# Reshaping a nanobody against the phosphohistidine phosphatase SixA

Target, SixA from the Terrabacteria group: MRVYFLRHGKAEDRAEWQGRDADRPLTPEGEEIMRREAEALRAMGLAPDVIVTSPLARARRTAEIVADGLGLSGRLVEDDRLAPGFDLDRLEQVFASRAPGARTVLVVGHEPDFSETVSALIGGGDVVMKKGGLARVDVAAPAAGGGRLEWLLTPALLGGR

Starting nanobody, numbered sequentially: QVQLVESGGGSVQAGGSLRLSCAASGSINDFYIAGWFRQAPGKEREGVAALSLVTDRTYYANSVKGRFTVSLDNAKNTVYLQMNSLKPEDTALYYCAAGKYYSIRDLRESDMDYWGQGTQVTVSA

In silico complex, binder last:
Amino acid sequence: MRVYFLRHGKAEDRAEWQGRDADRPLTPEGEEIMRREAEALRAMGLAPDVIVTSPLARARRTAEIVADGLGLSGRLVEDDRLAPGFDLDRLEQVFASRAPGARTVLVVGHEPDFSETVSALIGGGDVVMKKGGLARVDVAAPAAGGGRLEWLLTPALLGGR
Amino acid sequence: QVQLVESGGGSVQAGGSLRLSCAASGSINDFYIAGWFRQAPGKEREGVAALSLVTDRTYYANSVKGRFTVSLDNAKNTVYLQMNSLKPEDTALYYCAAGKYYSIRDLRESDMDYWGQGTQVTVSA
């Protein structure tokens, strides 16, 4: 299975945000960067069979922007297993529940969960995922050492700022 | 710093009801989950009920489904556990907990950052 791990875009500073952290939104700059990234992904021909997002506002909004830019908003679903605390076991559960028989999946979520999960899939190493960063992992099994990192990209490399 | 203070415990006859309260001293805006654990004498502490502060979804252990209800009063920063149709098996020390990690599907102690001191519930046959 081809899995794209997308870290949510730039959000309001936590220290400056007065409401619930789960509701902390993308900044206007963060939204614009994700729109530009979505255009680049469309130009690359990225077309996931399903898009699964964390329910937190900043992740959900990131997923909405990308799904819209890809013309795939009808493939977007929310799953609470992608919220903070996500790991390999929850990835396996997400595949079984949301992506049965899928060839390509985009998941949208958080650090440090995504860098730690990608590291576990590829047998270790220090993986850095920036806000709006995207990793492609070819997953043979959702278990330690069960994947291959094909590439890791930042918004800047994808034509964003 | 958040402190959690439970109240509402006590002794009741089987079939009775109690309402536990968990008041937070401080903001719960950084938490994704709040809920209740219990520990019976000689047993491991187990998850009882929880509320997602992200989605408003709830979790209940199978042993309490249909009898217990978890809720939140945002204005008071207080989480409640309404316990109906109590059984002697519900006798335990009940803990309020809150955490930044989130999984409503598999309520885990390790996801909780803050714990109350516990309130005793005793159900007589």

Every structure and change in binding described here is computed, not measured.

## 1. D30S, L53K, R108Y

The starting nanobody is our template. Its Asp30 forms a salt bridge with target Arg14, Leu53 grazes target Arg20, and Arg108 lies near the like-charged target Arg90. How do these substitutions affect the predicted favourability of binding?

Result: It falls sharply, and no reliable pose emerges. Losing the salt bridge may contribute, but the three effects cannot be separated.

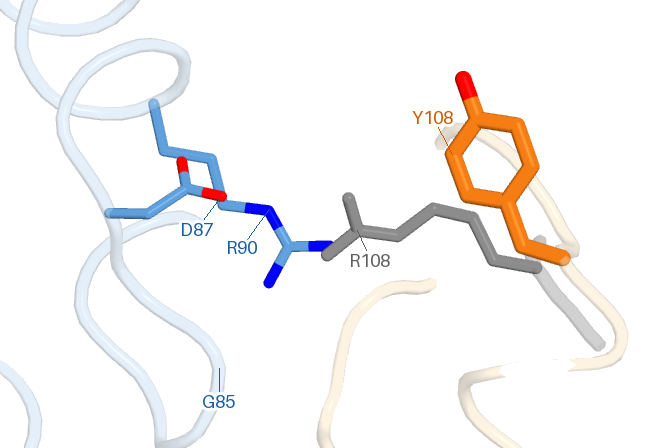
R108Y, overlaid on the template's pose, near target Gly85, Asp87 and Arg90, with the old side chain gray, the new orange and the target blue. Throughout, dashed lines are the polar contacts of just the one model drawn; the description keeps to bonds found in a majority of the models.

## 2. Y32F, Y101H, D106E

Binder Tyr32 hydrogen-bonds to target Asp21 and rests against Asp21, Ala22, Leu56 and Pro84. Binder Tyr101 touches target Gly85, while Asp106 pairs with target Arg90. Is this design predicted to hold on as well as before?

Result: No, far less well, and its placement is uncertain. Phenylalanine lacks tyrosine's hydrogen-bonding hydroxyl, one possible cause.

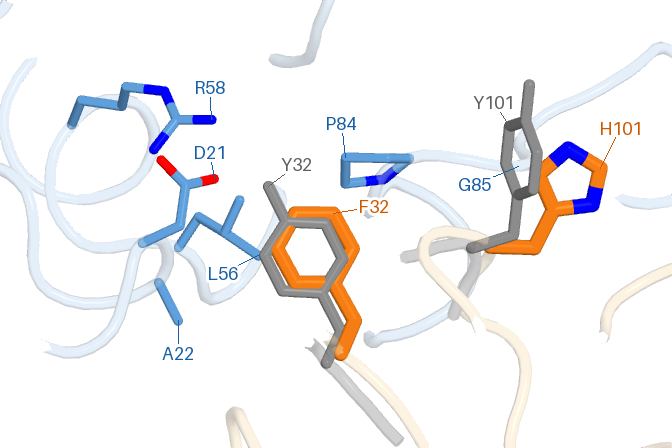
Y32F and Y101H with target Asp21, Leu56, Pro84 and Gly85.

## 3. T55Q, S103G, R108Y

Binder Thr55 sits against target Pro55, while Ser103 and Arg108 lie near target Arg90. Is this design a worse predicted binder than the template?

Result: Yes, much worse, with no dependable pose. Removing an apparent charge repulsion at 108 does not rescue this combination.

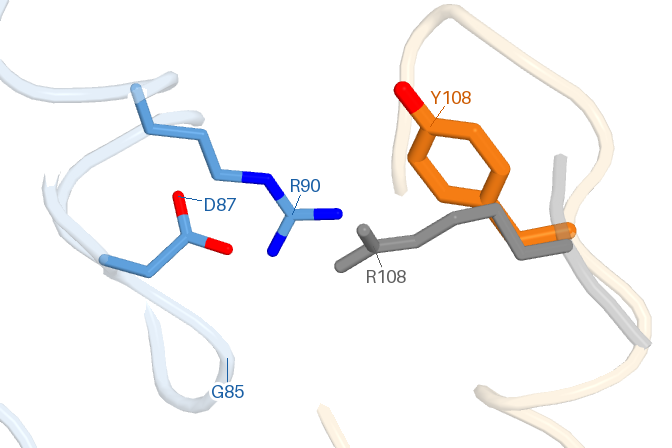
R108Y, overlaid on the template's pose, beside target Asp87 and Arg90.

## 4. L53Y, S103G, I104M

Binder Leu53, Ser103 and Ile104 only brush target Arg20, Arg90 and Asp80, respectively. Do these substitutions improve or spoil modelled binding?

Result: They spoil it badly, leaving the pose unresolved. Such light contacts do not explain the loss.

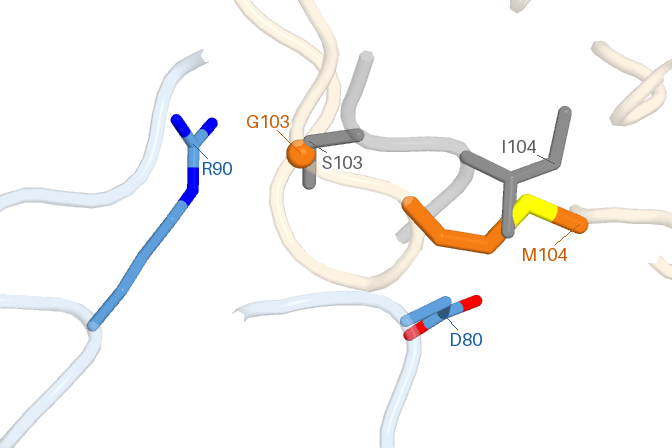
S103G and I104M with target Asp80 and Arg90.

## 5. F31L, Y102S, R105S

Binder Phe31 has no lasting contact. Tyr102 leans on target Asp80 and Ala83, its backbone bonding to Pro84 and Arg90. Binder Arg105 pairs with target Asp80 but lies near Arg81 and Arg98. If we substitute all three, does predicted binding drop?

Result: No, it holds about steady, so the template stays. Ser102 keeps only the Pro84 bond, Ser105 hydrogen-bonds to Asp80, and binder Asp106 gains bonds to target Arg90 and Gln93. These gains, with less repulsion, may offset the lost packing and salt bridge.

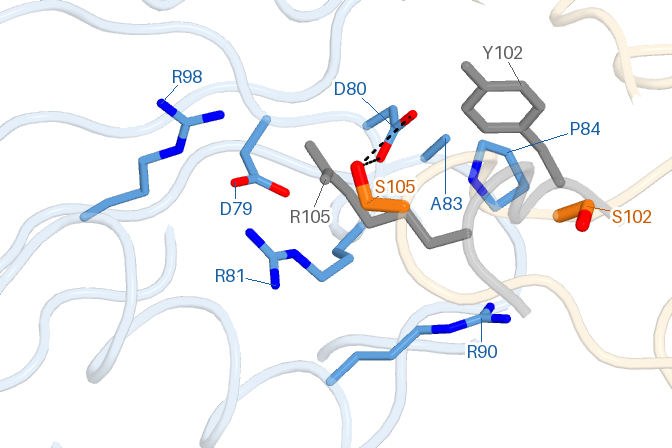
R105S and Y102S with target Asp80, Arg81, Pro84 and Arg90.

## 6. D30W

Binder Asp30 pairs with target Arg14, though the acidic target Asp21 is close. What does tryptophan do to the computed favourability of binding?

Result: It goes down. Trp30 lies against Arg14 without a salt bridge, and binder Tyr102 loses its backbone bond to target Arg90. The charge pair seems worth more than the added bulk.

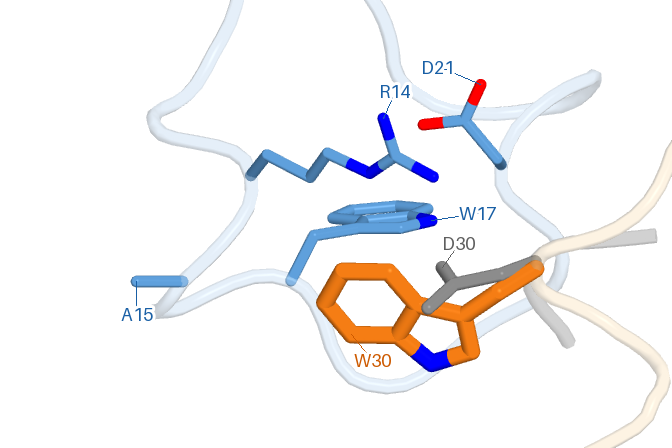
D30W with target Arg14, Trp17 and Asp21.

## 7. I28F, K100S, R108Y

Binder Ile28 makes no consistent contact, Lys100 skims target Pro84, and Arg108 neighbours target Arg90. Does the modelled grip survive these substitutions?

Result: No, it weakens greatly, and no trustworthy pose remains. All three R108Y designs fare poorly, which casts suspicion on that substitution without isolating it.

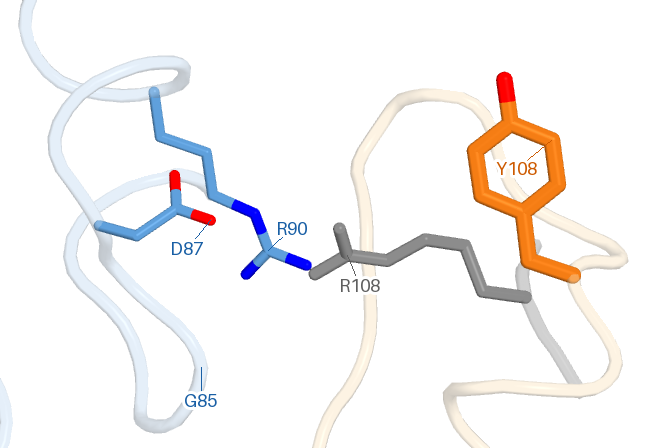
R108Y with target Gly85, Asp87 and Arg90.

## 8. L53G, S103T, R105L

Binder Leu53 and Ser103 lightly touch target Arg20 and Arg90, and Arg105 bridges to target Asp80. Is predicted binding worse with these replacements?

Result: Yes, far worse, with no clear placement. Leucine cannot hydrogen-bond to Asp80 through its side chain as serine can, but either companion substitution could be responsible.

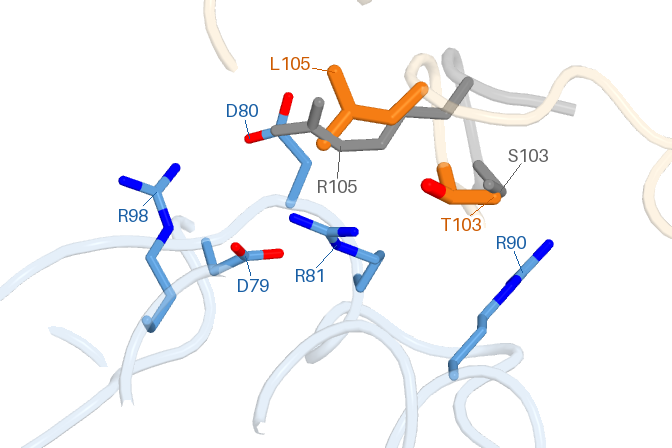
R105L and S103T with target Asp80, Arg81 and Arg90.

## 9. Y101V, Y102K, R105S

In the binder's third recognition loop, CDR3, Tyr101 meets target Gly85, Tyr102 meets Asp80, Ala83 and Pro84, and Arg105 meets Asp80 and Arg81. Do these substitutions help or harm computed binding?

Result: They harm it severely, and the pose is doubtful. R105S is tolerated in design 5, so suspicion shifts to the others. Lysine may be unwelcome near target Arg90.

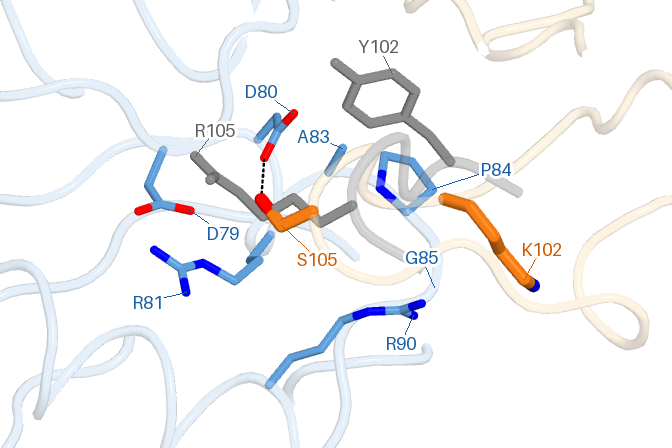
Y102K and R105S with target Asp80, Arg81, Pro84 and Arg90.

## 10. Y32N, K100N, Y102N

Binder Tyr32, Lys100 and Tyr102 all reach target Pro84, and Tyr32 also covers Ala22 and Leu56. With asparagine at all three, does predicted binding go down?

Result: Yes, steeply, and no convincing pose appears. A small amide at 32 may cover that nonpolar patch poorly.

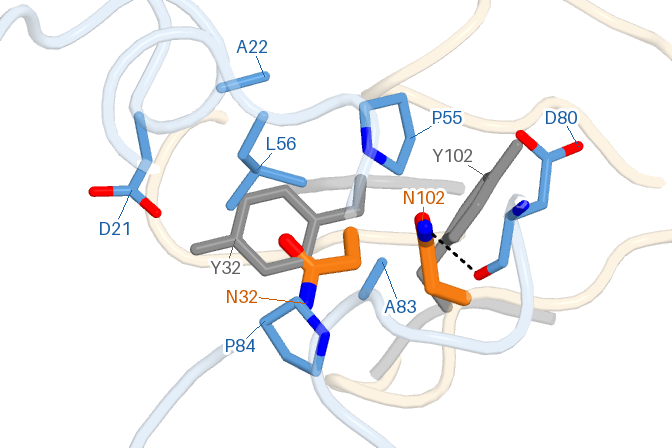
Y102N and Y32N with target Asp21, Leu56, Asp80 and Pro84.

## 11. N29R, Y32K, D106E

Binder Asn29 lies against target Gly19 and Arg20 and shares a backbone bond with Asp21. Tyr32 also bonds to Asp21, and Asp106 pairs with target Arg90. How does the expected favourability of binding respond?

Result: It plunges, leaving the arrangement uncertain. Two new positive charges near target Arg20 could be costly, though D106E also appears in the poor design 2.

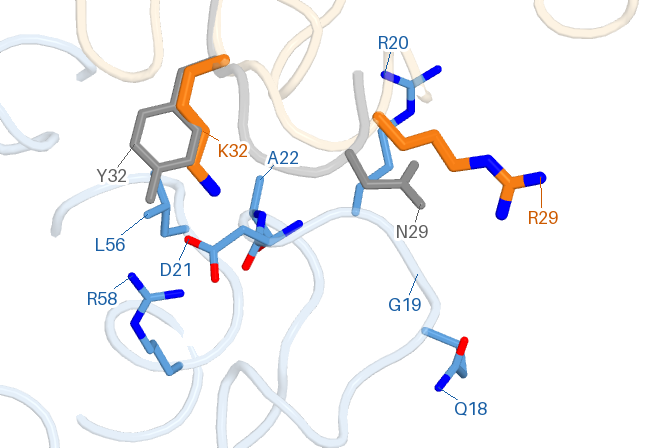
Y32K and N29R, overlaid on the template's pose, with target Arg20, Asp21 and Leu56.

## 12. L53F, Y101L, R108H

Binder Leu53 grazes target Arg20, Tyr101 rests on Gly85, and Arg108 sits near Arg90. Is the nanobody still expected to hold on as well?

Result: No, much less well. Phe53 gains a backbone bond to Arg20, but Leu101 only skims the target and His108 makes no stable contact. Binder Tyr32 and Arg105 also lose packing against target Ala22 and Asp80, suggesting a looser fit overall.

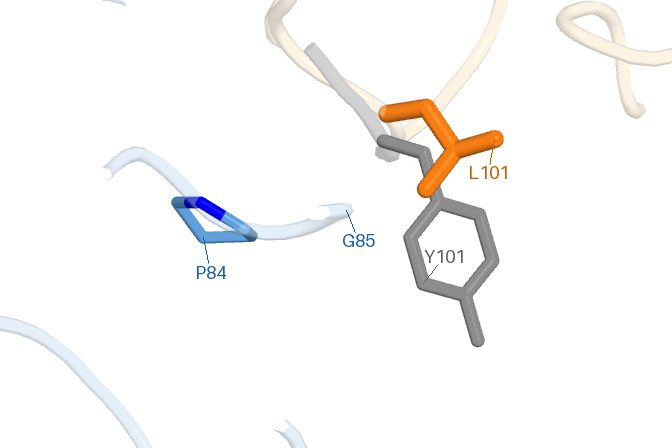
Y101L with target Pro84 and Gly85.

## 13. Y102G

Binder Tyr102 presses against target Asp80 and Ala83, with backbone bonds to Pro84 and Arg90. Is the glycine design a worse predicted binder?

Result: No, it is better, and becomes the template. Gly102 keeps the Pro84 bond, while binder Ser103 and the backbone of Ile104 now hydrogen-bond to Asp80. Removing the ring probably lets the loop settle closer.

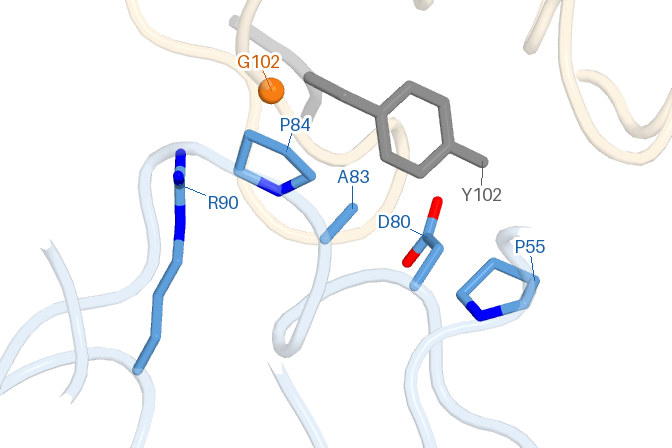
Y102G with target Asp80, Ala83, Pro84 and Arg90.

## 14. Y101G

In this template, binder Tyr101 lies against target Pro84 and Gly85. Does glycine here improve or spoil modelled binding?

Result: It spoils it greatly, and no credible pose is found. Packing is presumably lost, and consecutive glycines may leave the loop too flexible.

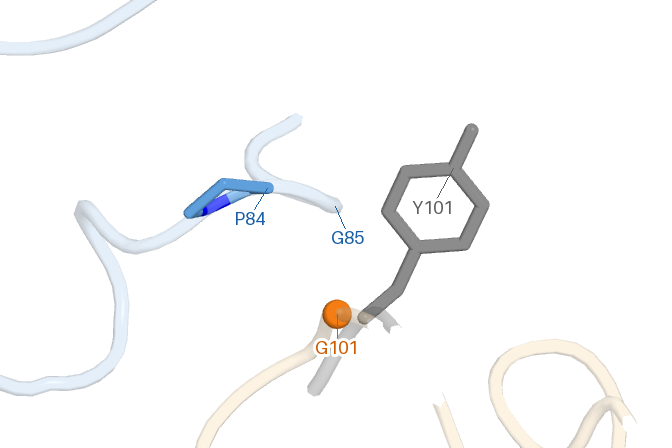
Y101G, overlaid on the template's pose, with target Pro84 and Gly85.

## 15. Y101G, G102S, I104S

Binder Tyr101 covers target Pro84 and Gly85, while the backbones of Gly102 and Ile104 bond to target Pro84 and Asp80, respectively. If we change all three, does predicted binding drop?

Result: No, it rises, and this becomes the template. Ser102 keeps the Pro84 bond and adds bonds to target Arg90 and the Arg81 backbone, while Ser104 bonds to target Gln93. Binder Ser103 and Arg105 lose their bonds to target Asp80, but in CDR2, Thr55 now bonds to it and Arg57 pairs with target Glu78.

The two serines apparently anchor the loop in a new arrangement that tolerates Gly101. A substitution's effect depends on its neighbours.

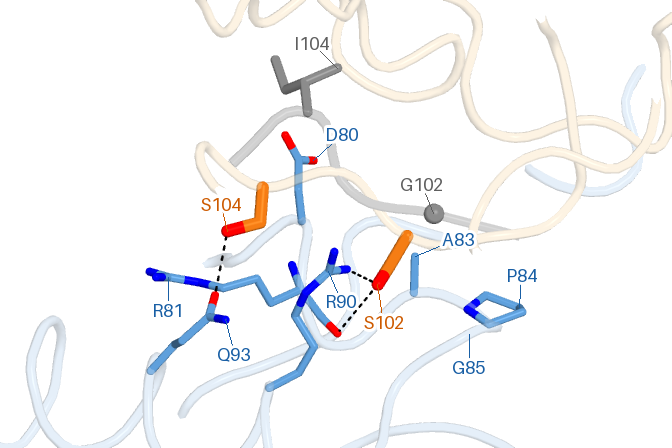
G102S and I104S with target Arg81, Pro84, Arg90 and Gln93.

## 16. S103A, R105S, S110K

Binder Ser103 now rests on target Asp80, while Arg105 and Ser110 have no persistent contact. How do these substitutions affect the predicted favourability of binding?

Result: It goes up, and all three are kept. Lys110 forms a salt bridge with target Asp87, a plausible but unisolated source of the gain. Ala103 makes only faint contact, Ser105 makes no steady one, and Ser102 loses its bond to the target's Arg81 backbone.

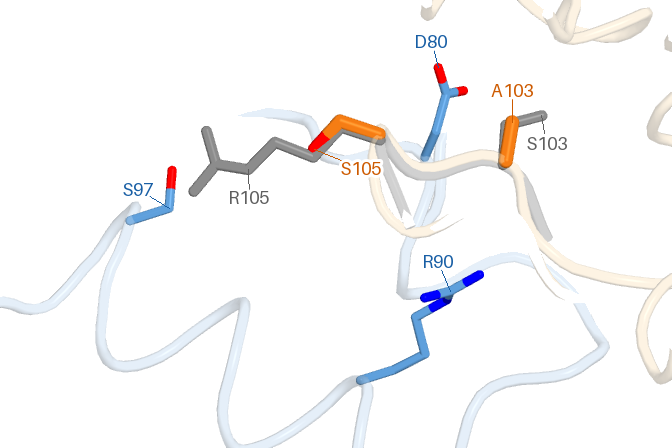
S103A and R105S with target Asp80, Arg90 and Ser97.

## What SixA wants from a binder

Design 16 is the best overall, with a confidently modelled interface and far better predicted binding than the start. It carries Y101G, Y102S, S103A, I104S, R105S and S110K.

Final nanobody: QVQLVESGGGSVQAGGSLRLSCAASGSINDFYIAGWFRQAPGKEREGVAALSLVTDRTYYANSVKGRFTVSLDNAKNTVYLQMNSLKPEDTALYYCAAGKGSASSDLREKDMDYWGQGTQVTVSA

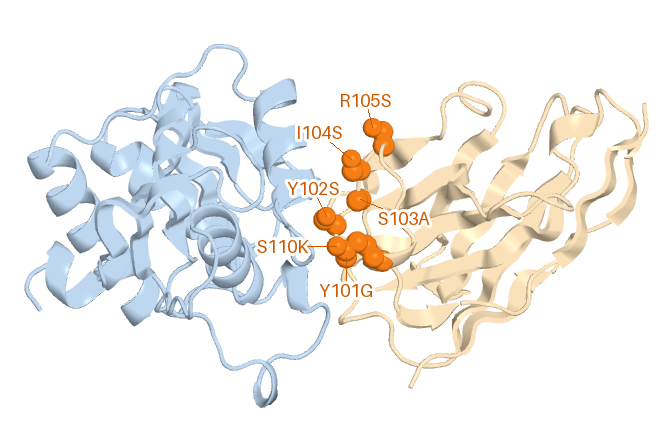
The final complex, target pale blue and binder pale orange, with side chains that differ from the start as orange spheres.

In CDR1, the predictions favor an acid at binder position 30, facing target Arg14. The best design also retains Asn29's backbone bond to target Asp21, and Tyr32 against Asp21, Leu56 and Pro84, though neither is tested alone. In CDR2, nonpolar Val54 covers target Ala22, Pro55 and Leu56. The hydroxyls at binder 52, 55 and 59 suit target Asp80, and binder Arg57 pairs with both Glu78 and Asp80.

In CDR3, they favor small residues from 101 to 105, taken as a set, with serines at 102 and 104 bonding to target Arg90 and Gln93 and the backbone of 102 meeting Pro84. Binder Asp106 and Asp111 complement target Arg90, while Arg108 and Lys110 complement target Asp87.

The predictions argue against trading Asp30 for bulk, restoring a large side chain at 102, or placing glycines at both 101 and 102. More tentatively, they discourage replacing Tyr32, Leu53 or Arg108, since every design that does so fares far worse, always with other substitutions present.